# Side-chain replacements in a nanobody designed against a RanGAP

The starting design is a nanobody that sets all three CDR loops against a Ran GTPase-activating protein (RanGAP) from *Fuerstiella marisgermanici*. All structures and binding outcomes described here come from computation, not measurement. Residues are numbered sequentially along each chain.

Target sequence: MRWPWGEGGLNCVQAMPALEMLYLDNSQISDESFSEFAANCSSSNPKLSAVFLENCAITDASKAALLQLVQHPSMSKLRLTGTKISRAVFEELFAAAPELSFSYGIGGGAEE

Starting nanobody: QVKLQESGGGLVQPGGSLRLSCASSVPVYDIKSMGWYRQAPGKQRELVAGIDILGDTDYADSVKGRFTISRDDAKNTVFLQMNSLTTEDTAVYYCNAEYIENRRKYHYWGQGTQVTVSS

Co-folded model of the target and the binder:
């Protein structure tokens, strides 16, 4: 499911027990709204397997929420490219769940 | 399925430079690690350089200081800049990707590009 812009959108996710994929790309989700979602997703969204956060403005304040999310029993993919998550936090996520398919914008592109 | 296409190989004089490219059919920022291996005639394939999703690099001792691996997320491409080449660098160079899907690791290989260093 691709999610429209705005924080009010995440509250309705709790009513979607069949949700497998959550697309939050380019959304204005805050660290607070993301934390509320992550705290409830194992119970509200037991089939959730992929979360896409490309270009979201979440920061290291979401570390605890991200650690909850990667421990979700059905989780297999987490896209973090273009977020404000630091390398240090990403390293912790990667160490906690090395079997997940991550994306992470590390920067340092190569010359052509 | 991840498809890898190498390019940039060729014939070069000792002391010269080449830049290898490995284009990926999927975003490189979705790939756990990518790297370059080489195989000279009669030898086993060996790791040359690797770069992981964190951007951390690793090099064979024989190429440290001369070769640089890098990633360009916009082009879905990994590069190997090879400087100060010697005849001992002559080999077929292969791109490799370690990709995770459904909590399983998959390895994908390109078909290789020939690098020949000859005076």
């Amino acid at each position: 499911m691709r999610w429209p812009w705005g924080e009010g959108g995440l509250n309705c996710v709790q009513a979607m027990p069949a949700l497998e994929m959550l697309y939050l790309d380019n959304s204005q989700i805050s660290d607070e709204s993301f934390s509320e979602f992550a705290a409830n997703c194992s119970s509200s969204n037991p089939k959730l397997s992929a979360v896409f956060l490309e270009n979201c403005a979440i920061t290291d304040a979401s570390k605890a929420a991200l650690l909850q999310l990667v421990q979700h029993p059905s989780m297999s993919k987490l896209r973090l490219t273009g977020t404000k998550i630091s390398r240090a936090v990403f390293e912790e996520l990667f160490a906690a769940a090395p079997e997940l398919s991550f994306s992470y914008g590390i920067g340092g592109g190569a010359e052509e | 399925q991840v498809k890898l296409q190498e390019s940039g190989g060729g014939l070069v004089q000792p002391g010269g430079s080449l830049r290898l490219s490995c284009a990926s059919s999927v975003p490189v920022y979705d790939i756990k690690s990518m790297g370059w291996y080489r195989q000279a005639p009669g030898k086993q394939r060996e790791l040359v350089a690797g770069i992981d999703i964190l951007g951390d690099t690793d090099y064979a001792d024989s190429v440290k200081g001369r070769f640089t691996i890098s990633r360009d997320d916009a082009k879905n491409t990994v590069f190997l800049q090879m400087n100060s080449l010697t005849t001992e660098d002559t080999a077929v160079y292969y791109c490799n990707a370690e990709y995770i899907e459904n909590r399983r690791k998959y390895h994908y290989w390109g078909q290789g590009t020939q690098v020949t260093v000859s005076s």

CDR1 and CDR3 meet the target's strands and adjoining loops. CDR2 reaches a target helix bearing the aromatic Phe90 and Phe94 and the charged Arg87 and Glu91. This design is the first running best, and each variant is made from and compared with the running best at that point.

## 1. p.Asp56Gln and p.Glu101Tyr

Asp56 in CDR2 forms a salt bridge with target Arg87, close to the like-charged Glu91, while Glu101 in CDR3 pairs with target Lys77. The variant is disfavored by the calculation and has no reliable pose. Losing either charge pair could be responsible.

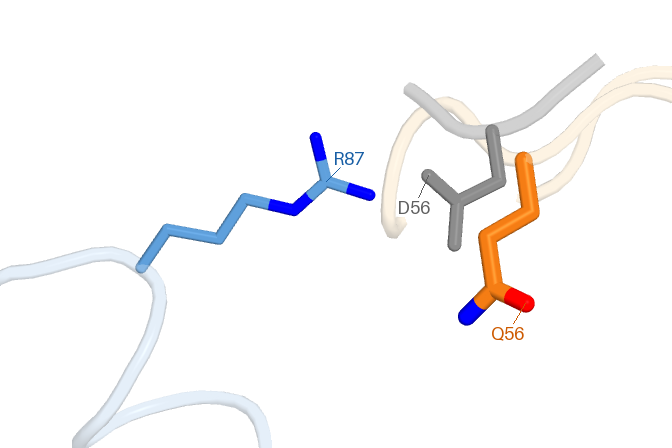
p.Asp56Gln near target Arg87, with the old side chain gray, the new one orange and target residues blue. Here and below, any dashes link polar atoms that lie close in one sampled model; a bond that most other predictions lack is treated as absent in the text.

## 2. p.Tyr29Ser and p.Arg103Val

Tyr29 in CDR1 rests on target Thr81. Arg103 in CDR3 hydrogen-bonds to the target's Met75 backbone and lies against its Glu99. Computed binding goes down, and the placement becomes uncertain. Both new side chains are shorter, and valine cannot supply arginine's hydrogen bond, but their effects cannot be separated.

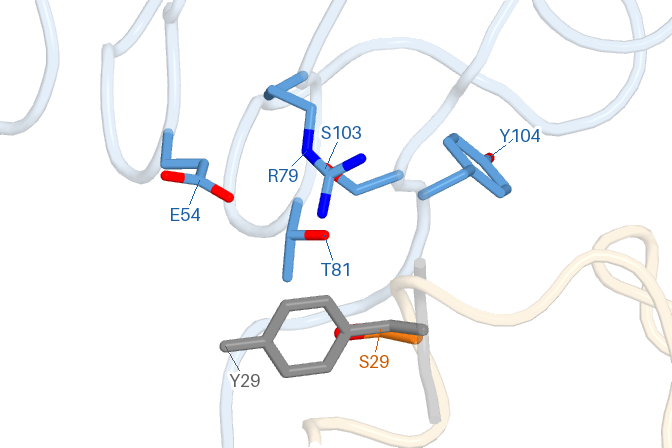
p.Tyr29Ser near target Thr81 and Tyr104.

## 3. p.Asp30Glu and p.Ile53Pro

Asp30 in CDR1 makes a salt bridge with target Arg79, and Ile53 in CDR2 contacts target Phe90, Phe102 and Ser103. The variant scores below the running best, without a dependable pose. Glutamate preserves the charge, so suspicion falls on proline, which shortens a hydrophobic contact and constrains the backbone.

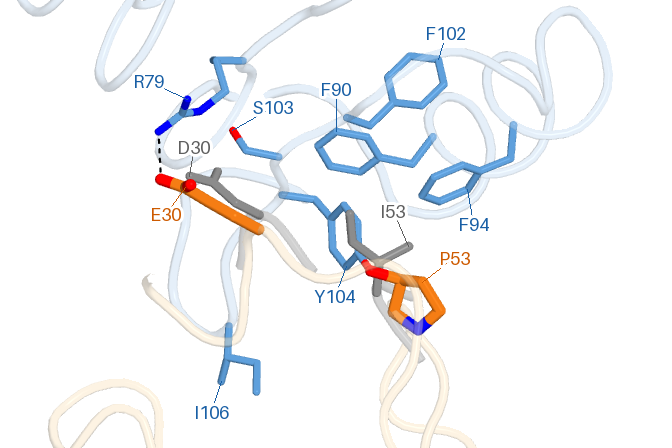
p.Ile53Pro and p.Asp30Glu beside target Arg79, Phe90 and Phe102.

## 4. p.Glu101Ser

This replacement changes only the CDR3 glutamate paired with target Lys77. It is predicted to be damaging, and no convincing pose emerges. Serine is short and neutral, so the acid's reach or charge probably helps seat the starting design.

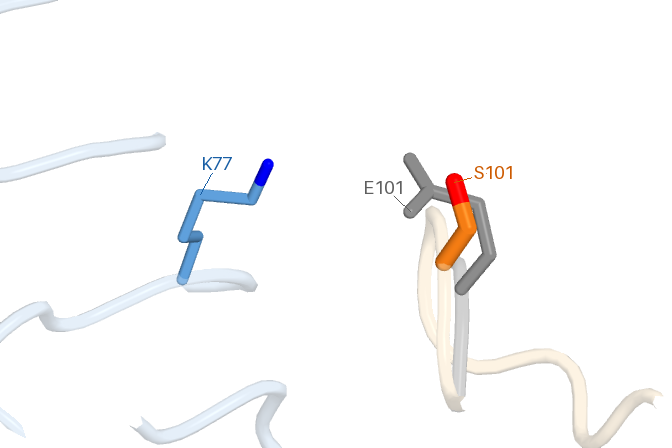
p.Glu101Ser near target Lys77.

## 5. p.Tyr29Ile and p.Asp30Gly

These CDR1 neighbors touch target Thr81 and Arg79, respectively. The calculation disfavors the pair and cannot place the nanobody with confidence. Glycine leaves no side chain to meet Arg79 and may loosen the loop, although isoleucine could also contribute.

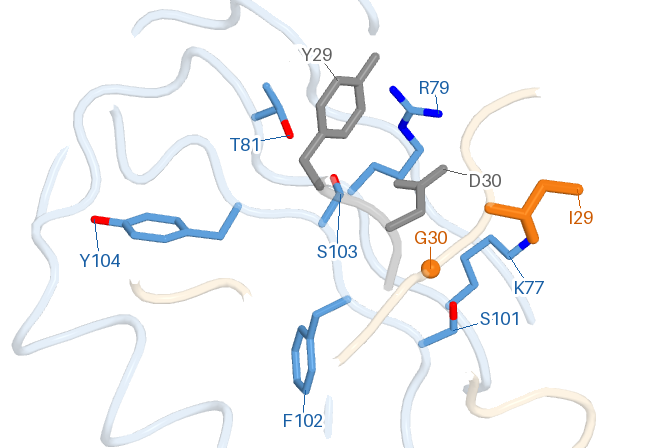
p.Tyr29Ile and p.Asp30Gly near target Arg79 and Thr81, laid onto the earlier design's pose.

## 6. p.Asp30Gln

A longer, neutral amide replaces the aspartate paired with target Arg79. Computed binding goes up, and the variant becomes the running best. Gln30 lies against Arg79 without a salt bridge, while the nanobody's Ile100 gains contact with target Leu100. Charge is apparently dispensable at position 30, and extra length may help.

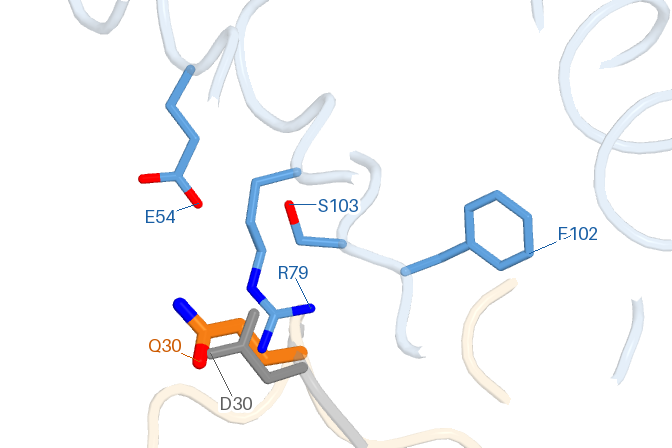
p.Asp30Gln among target Glu54, Arg79 and Ser103.

## 7. p.Tyr29Glu and p.Gln30Tyr

Tyr29 now touches target Thr81 and shares a backbone hydrogen bond with target Tyr104, while Gln30 leans on target Arg79. The variant is favored by the calculation, and both replacements carry forward.

Glu29 keeps the old contacts and also packs against Tyr104. Tyr30 hydrogen-bonds to target Glu54 and touches Arg79 and Ser103. The pose shifts, taking the nanobody's Ile53 and Leu54 off target Phe90. In exchange, Ile53 meets Tyr104, the Leu54 backbone bonds to target Arg87, and framework Arg71 bonds to the Tyr104 backbone. The gain may reflect this whole rearrangement.

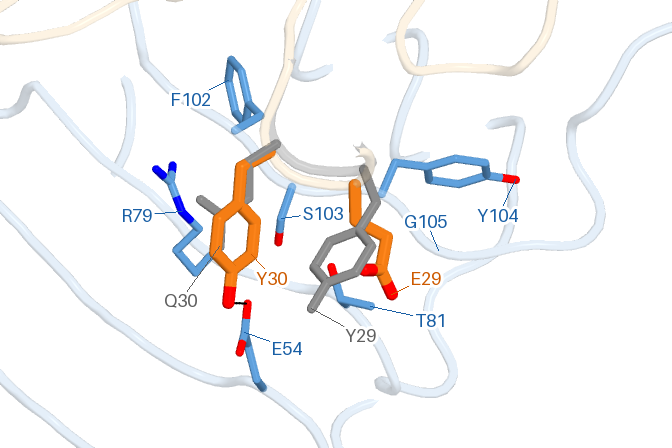
p.Tyr29Glu and p.Gln30Tyr near target Glu54, Arg79, Thr81 and Tyr104.

## 8. p.Tyr30Glu, p.Ile53Leu and p.Asp56Arg

Tyr30 contacts target Glu54, Arg79 and Ser103, and Ile53 contacts target Phe94, Phe102, Ser103 and Tyr104. Asp56 still pairs with target Arg87 beside Glu91. The combination scores above the running best and succeeds it.

Glu30 restores the Arg79 salt bridge, despite lying near the acidic Glu54. Leu53 and its neighbor Leu54 both trade target Tyr104 for Phe90. Arg56 pairs with Glu91, turning a likely repulsion into an attraction. Each change is plausibly helpful, but none is isolated.

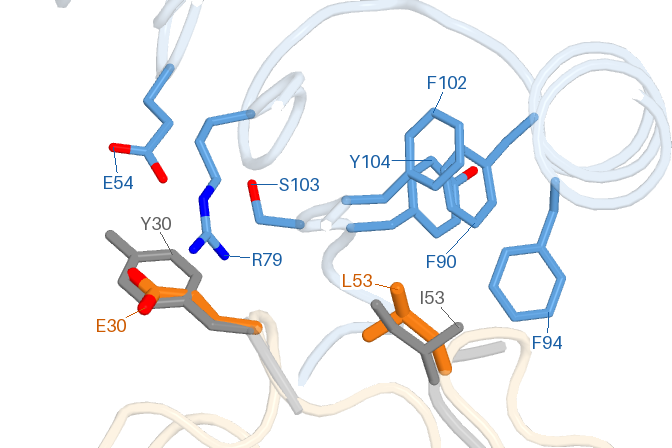
p.Ile53Leu and p.Tyr30Glu beside target Arg79, Phe90, Phe94 and Phe102.

## 9. p.Leu54Pro and p.Asn102Arg

Leu54 in CDR2 covers target Phe90, Glu91 and Phe94, whereas Asn102 in CDR3 only grazes target Ser76. The pair is predicted to be advantageous and is retained.

Pro54 keeps the helix contacts and makes a backbone hydrogen bond to target Arg87, and the nanobody's Asp52 reaches Phe94. Arg102 finds no lasting partner. Proline may hold CDR2 in a suitable shape, though its share is uncertain. The salt bridges of Arg56 and Glu101 both lapse, suggesting that neither is essential in this setting.

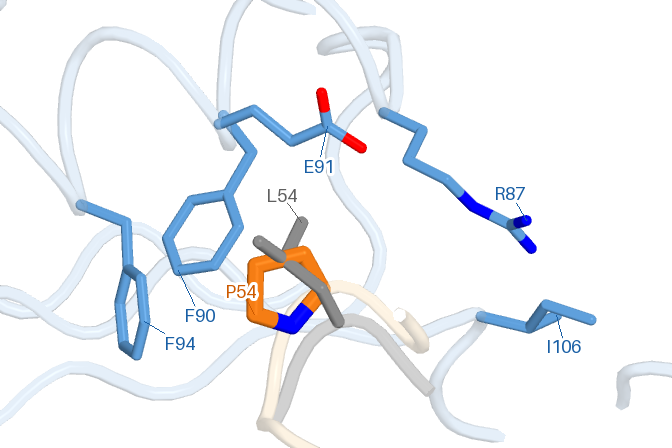
p.Leu54Pro against target Arg87, Phe90, Glu91 and Phe94.

## 10. p.Pro54Leu and p.Tyr99Ser

Pro54 sits on the target helix, while Tyr99 in CDR3 has no persistent target contact. Computed binding goes down sharply, leaving no trustworthy pose. Leucine served at position 54 earlier, so the reversion alone seems an incomplete explanation. The aromatic ring at position 99 may support CDR3 itself.

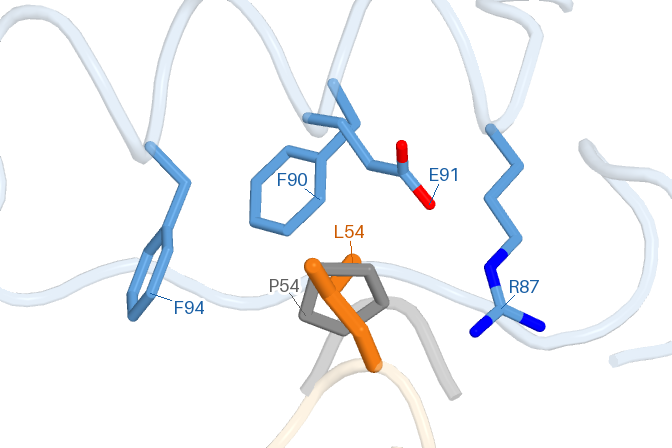
p.Pro54Leu facing target Phe90, Glu91 and Phe94.

## 11. p.Glu30Phe and p.Tyr99Asn

Glu30 pairs with target Arg79 near Glu54, and Tyr99 stays off the interface. The variant scores far below the running best. Phe30 touches target Arg79 and Ser103 but offers neither charge nor a hydrogen-bonding group, and Asn99 finds no steady partner. The cost could come from lost polarity at position 30, the lost ring at 99, or both.

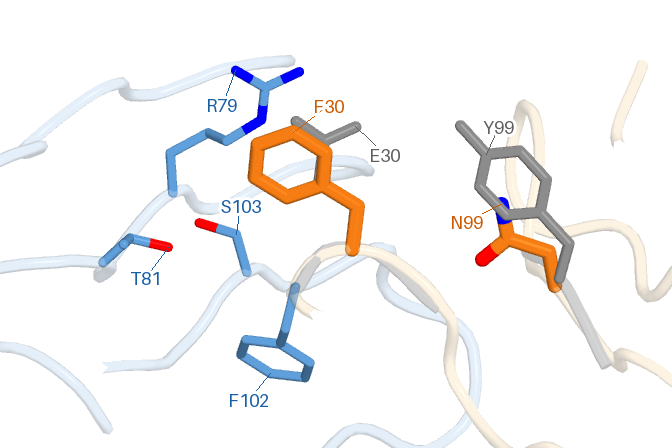
p.Glu30Phe and p.Tyr99Asn, with target Arg79 and Ser103.

## 12. p.Asp52Asn and p.Tyr99Trp

Asp52 in CDR2 lies against target Phe94, and Tyr99 has no regular partner on the target. The calculation favors this variant, which becomes the running best.

Asn52 keeps the Phe94 contact, Trp99 remains off the interface, and the salt bridge between Arg56 and target Glu91 returns. A neutral amide may suit the aromatic surface better than an acid, while tryptophan may brace CDR3. The contacts do not distinguish these explanations.

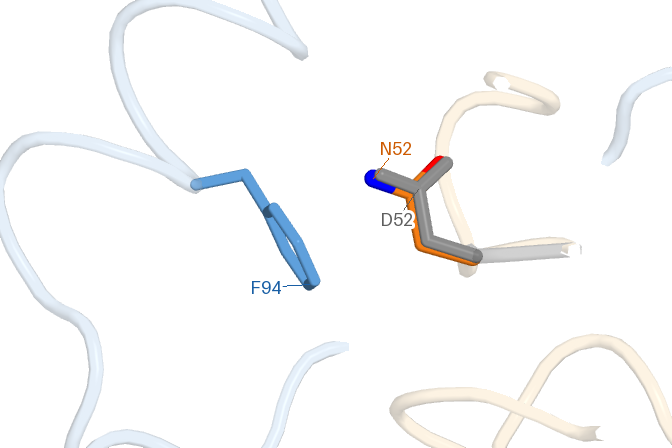
p.Asp52Asn beside target Phe94.

## 13. p.Ile51Leu and p.Asn52Arg

Ile51 in CDR2 brushes target Ala110, and Asn52 rests on target Phe94. The pair is predicted to be severely damaging, with no credible pose. Arginine may be too long for a site that accepts aspartate and asparagine, or leucine may disturb the base of the loop.

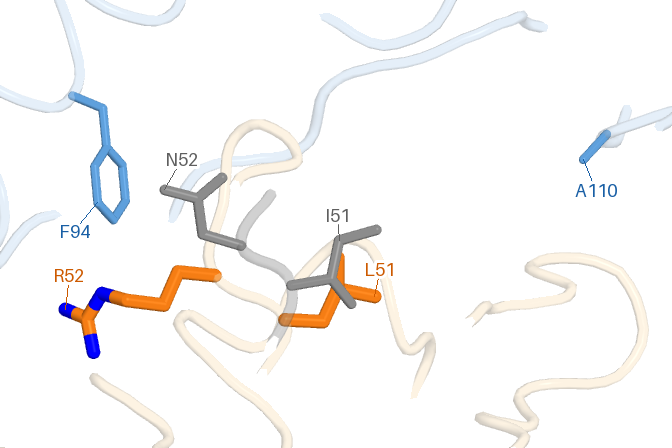
p.Asn52Arg and p.Ile51Leu near target Phe94 and Ala110.

## 14. p.Leu53Phe, p.Pro54Asp and p.Arg56Lys

Leu53 and Pro54 cover target Phe90 and Phe94, and Arg56 pairs with target Glu91. The variant is strongly disfavored by the calculation, and its position is unresolved. Aspartate would bring negative charge against the aromatic rings and Glu91, while phenylalanine could crowd the site. Lysine is the mildest change, but cannot be excluded.

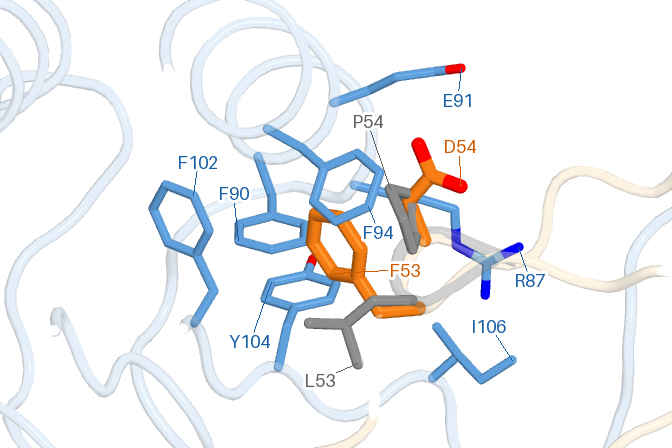
p.Leu53Phe and p.Pro54Asp near target Phe90, Glu91 and Phe94, laid onto the earlier design's pose.

## 15. p.Leu53Val and p.Arg103Trp

Leu53 contacts target Phe90, Phe94, Phe102 and Ser103. Arg103 bonds to the target's Met75 backbone, touches Ser76 and now forms a salt bridge with Glu99. Computed binding falls steeply, and no pose is well supported. Valine may underfill the aromatic patch, and tryptophan cannot reproduce the charge pair.

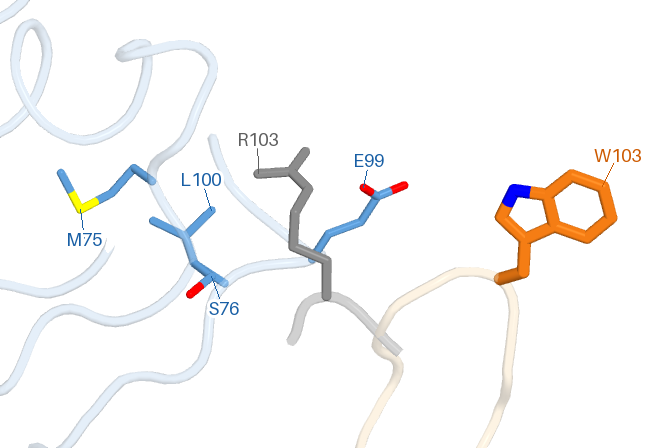
p.Arg103Trp near target Met75, Ser76 and Glu99, laid onto the earlier design's pose.

## 16. p.Arg103Asn

Here only the CDR3 arginine spanning target Met75, Ser76 and Glu99 changes. The variant scores well below the running best, by a large margin.

Asn103 touches Ser76 and bonds to the Glu99 backbone, but loses the salt bridge and the Met75 bond. The pose shifts, separating the nanobody's Glu29 from target Gly105 and its Arg71 from target Tyr104 and Ile106. Arginine's length and charge therefore appear to steady distant parts of the interface too.

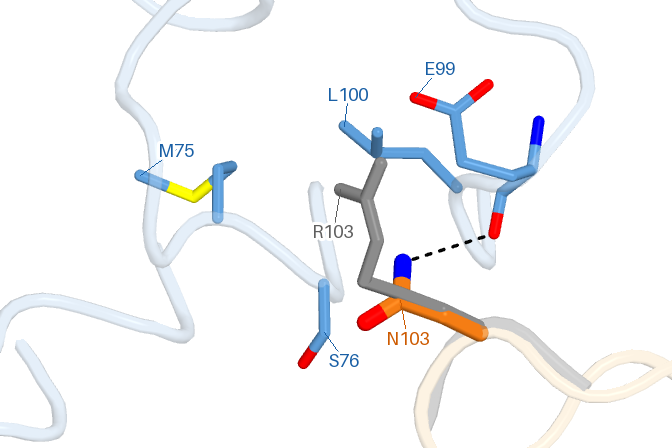
p.Arg103Asn among target Met75, Ser76 and Glu99.

## What the target wants from a binder

The overall best is variant 12, which scores far above the starting design and has a confidently predicted interface. It carries p.Tyr29Glu, p.Asp30Glu, p.Asp52Asn, p.Ile53Leu, p.Leu54Pro, p.Asp56Arg, p.Tyr99Trp and p.Asn102Arg.

Final nanobody: QVKLQESGGGLVQPGGSLRLSCASSVPVEEIKSMGWYRQAPGKQRELVAGINLPGRTDYADSVKGRFTISRDDAKNTVFLQMNSLTTEDTAVYYCNAEWIERRRKYHYWGQGTQVTVSS

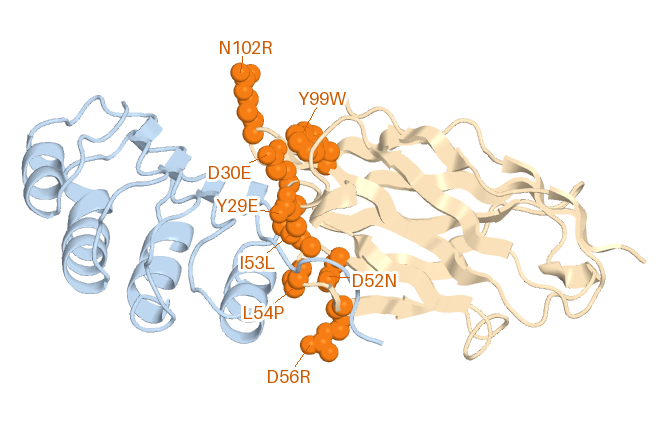
The final complex, with the target pale blue, the nanobody pale orange and side chains that differ from the start as orange spheres.

Against the target's Phe90, Phe94 and Phe102 patch, the predictions favor moderately sized hydrophobic side chains, Leu53 and Pro54. Compact, neutral Asn52 borders them, and Arg56 complements target Glu91. In CDR1, they favor a long, polar side chain at position 30 facing target Arg79, with charge optional, while Glu29 packs on and backbone-bonds to target Tyr104.

In CDR3, single replacements support keeping Arg103 for target Met75 and Glu99 and, at least in the starting design, Glu101 for target Lys77. Ile100 bonds through its backbone to target Ser101. An aromatic residue at position 99 accompanies every favored variant, despite making no steady target contact. Framework Arg71, Asp72 and Asp73 hold the target's glycine-rich tail, but no variant tests them.

The clearest changes to avoid are short, neutral residues at nanobody positions 101 and 103. On weaker evidence from combined replacements, the predictions also disfavor glycine or phenylalanine at 30, arginine at 52, proline, valine or phenylalanine at 53, aspartate at 54, and small polar residues at 99.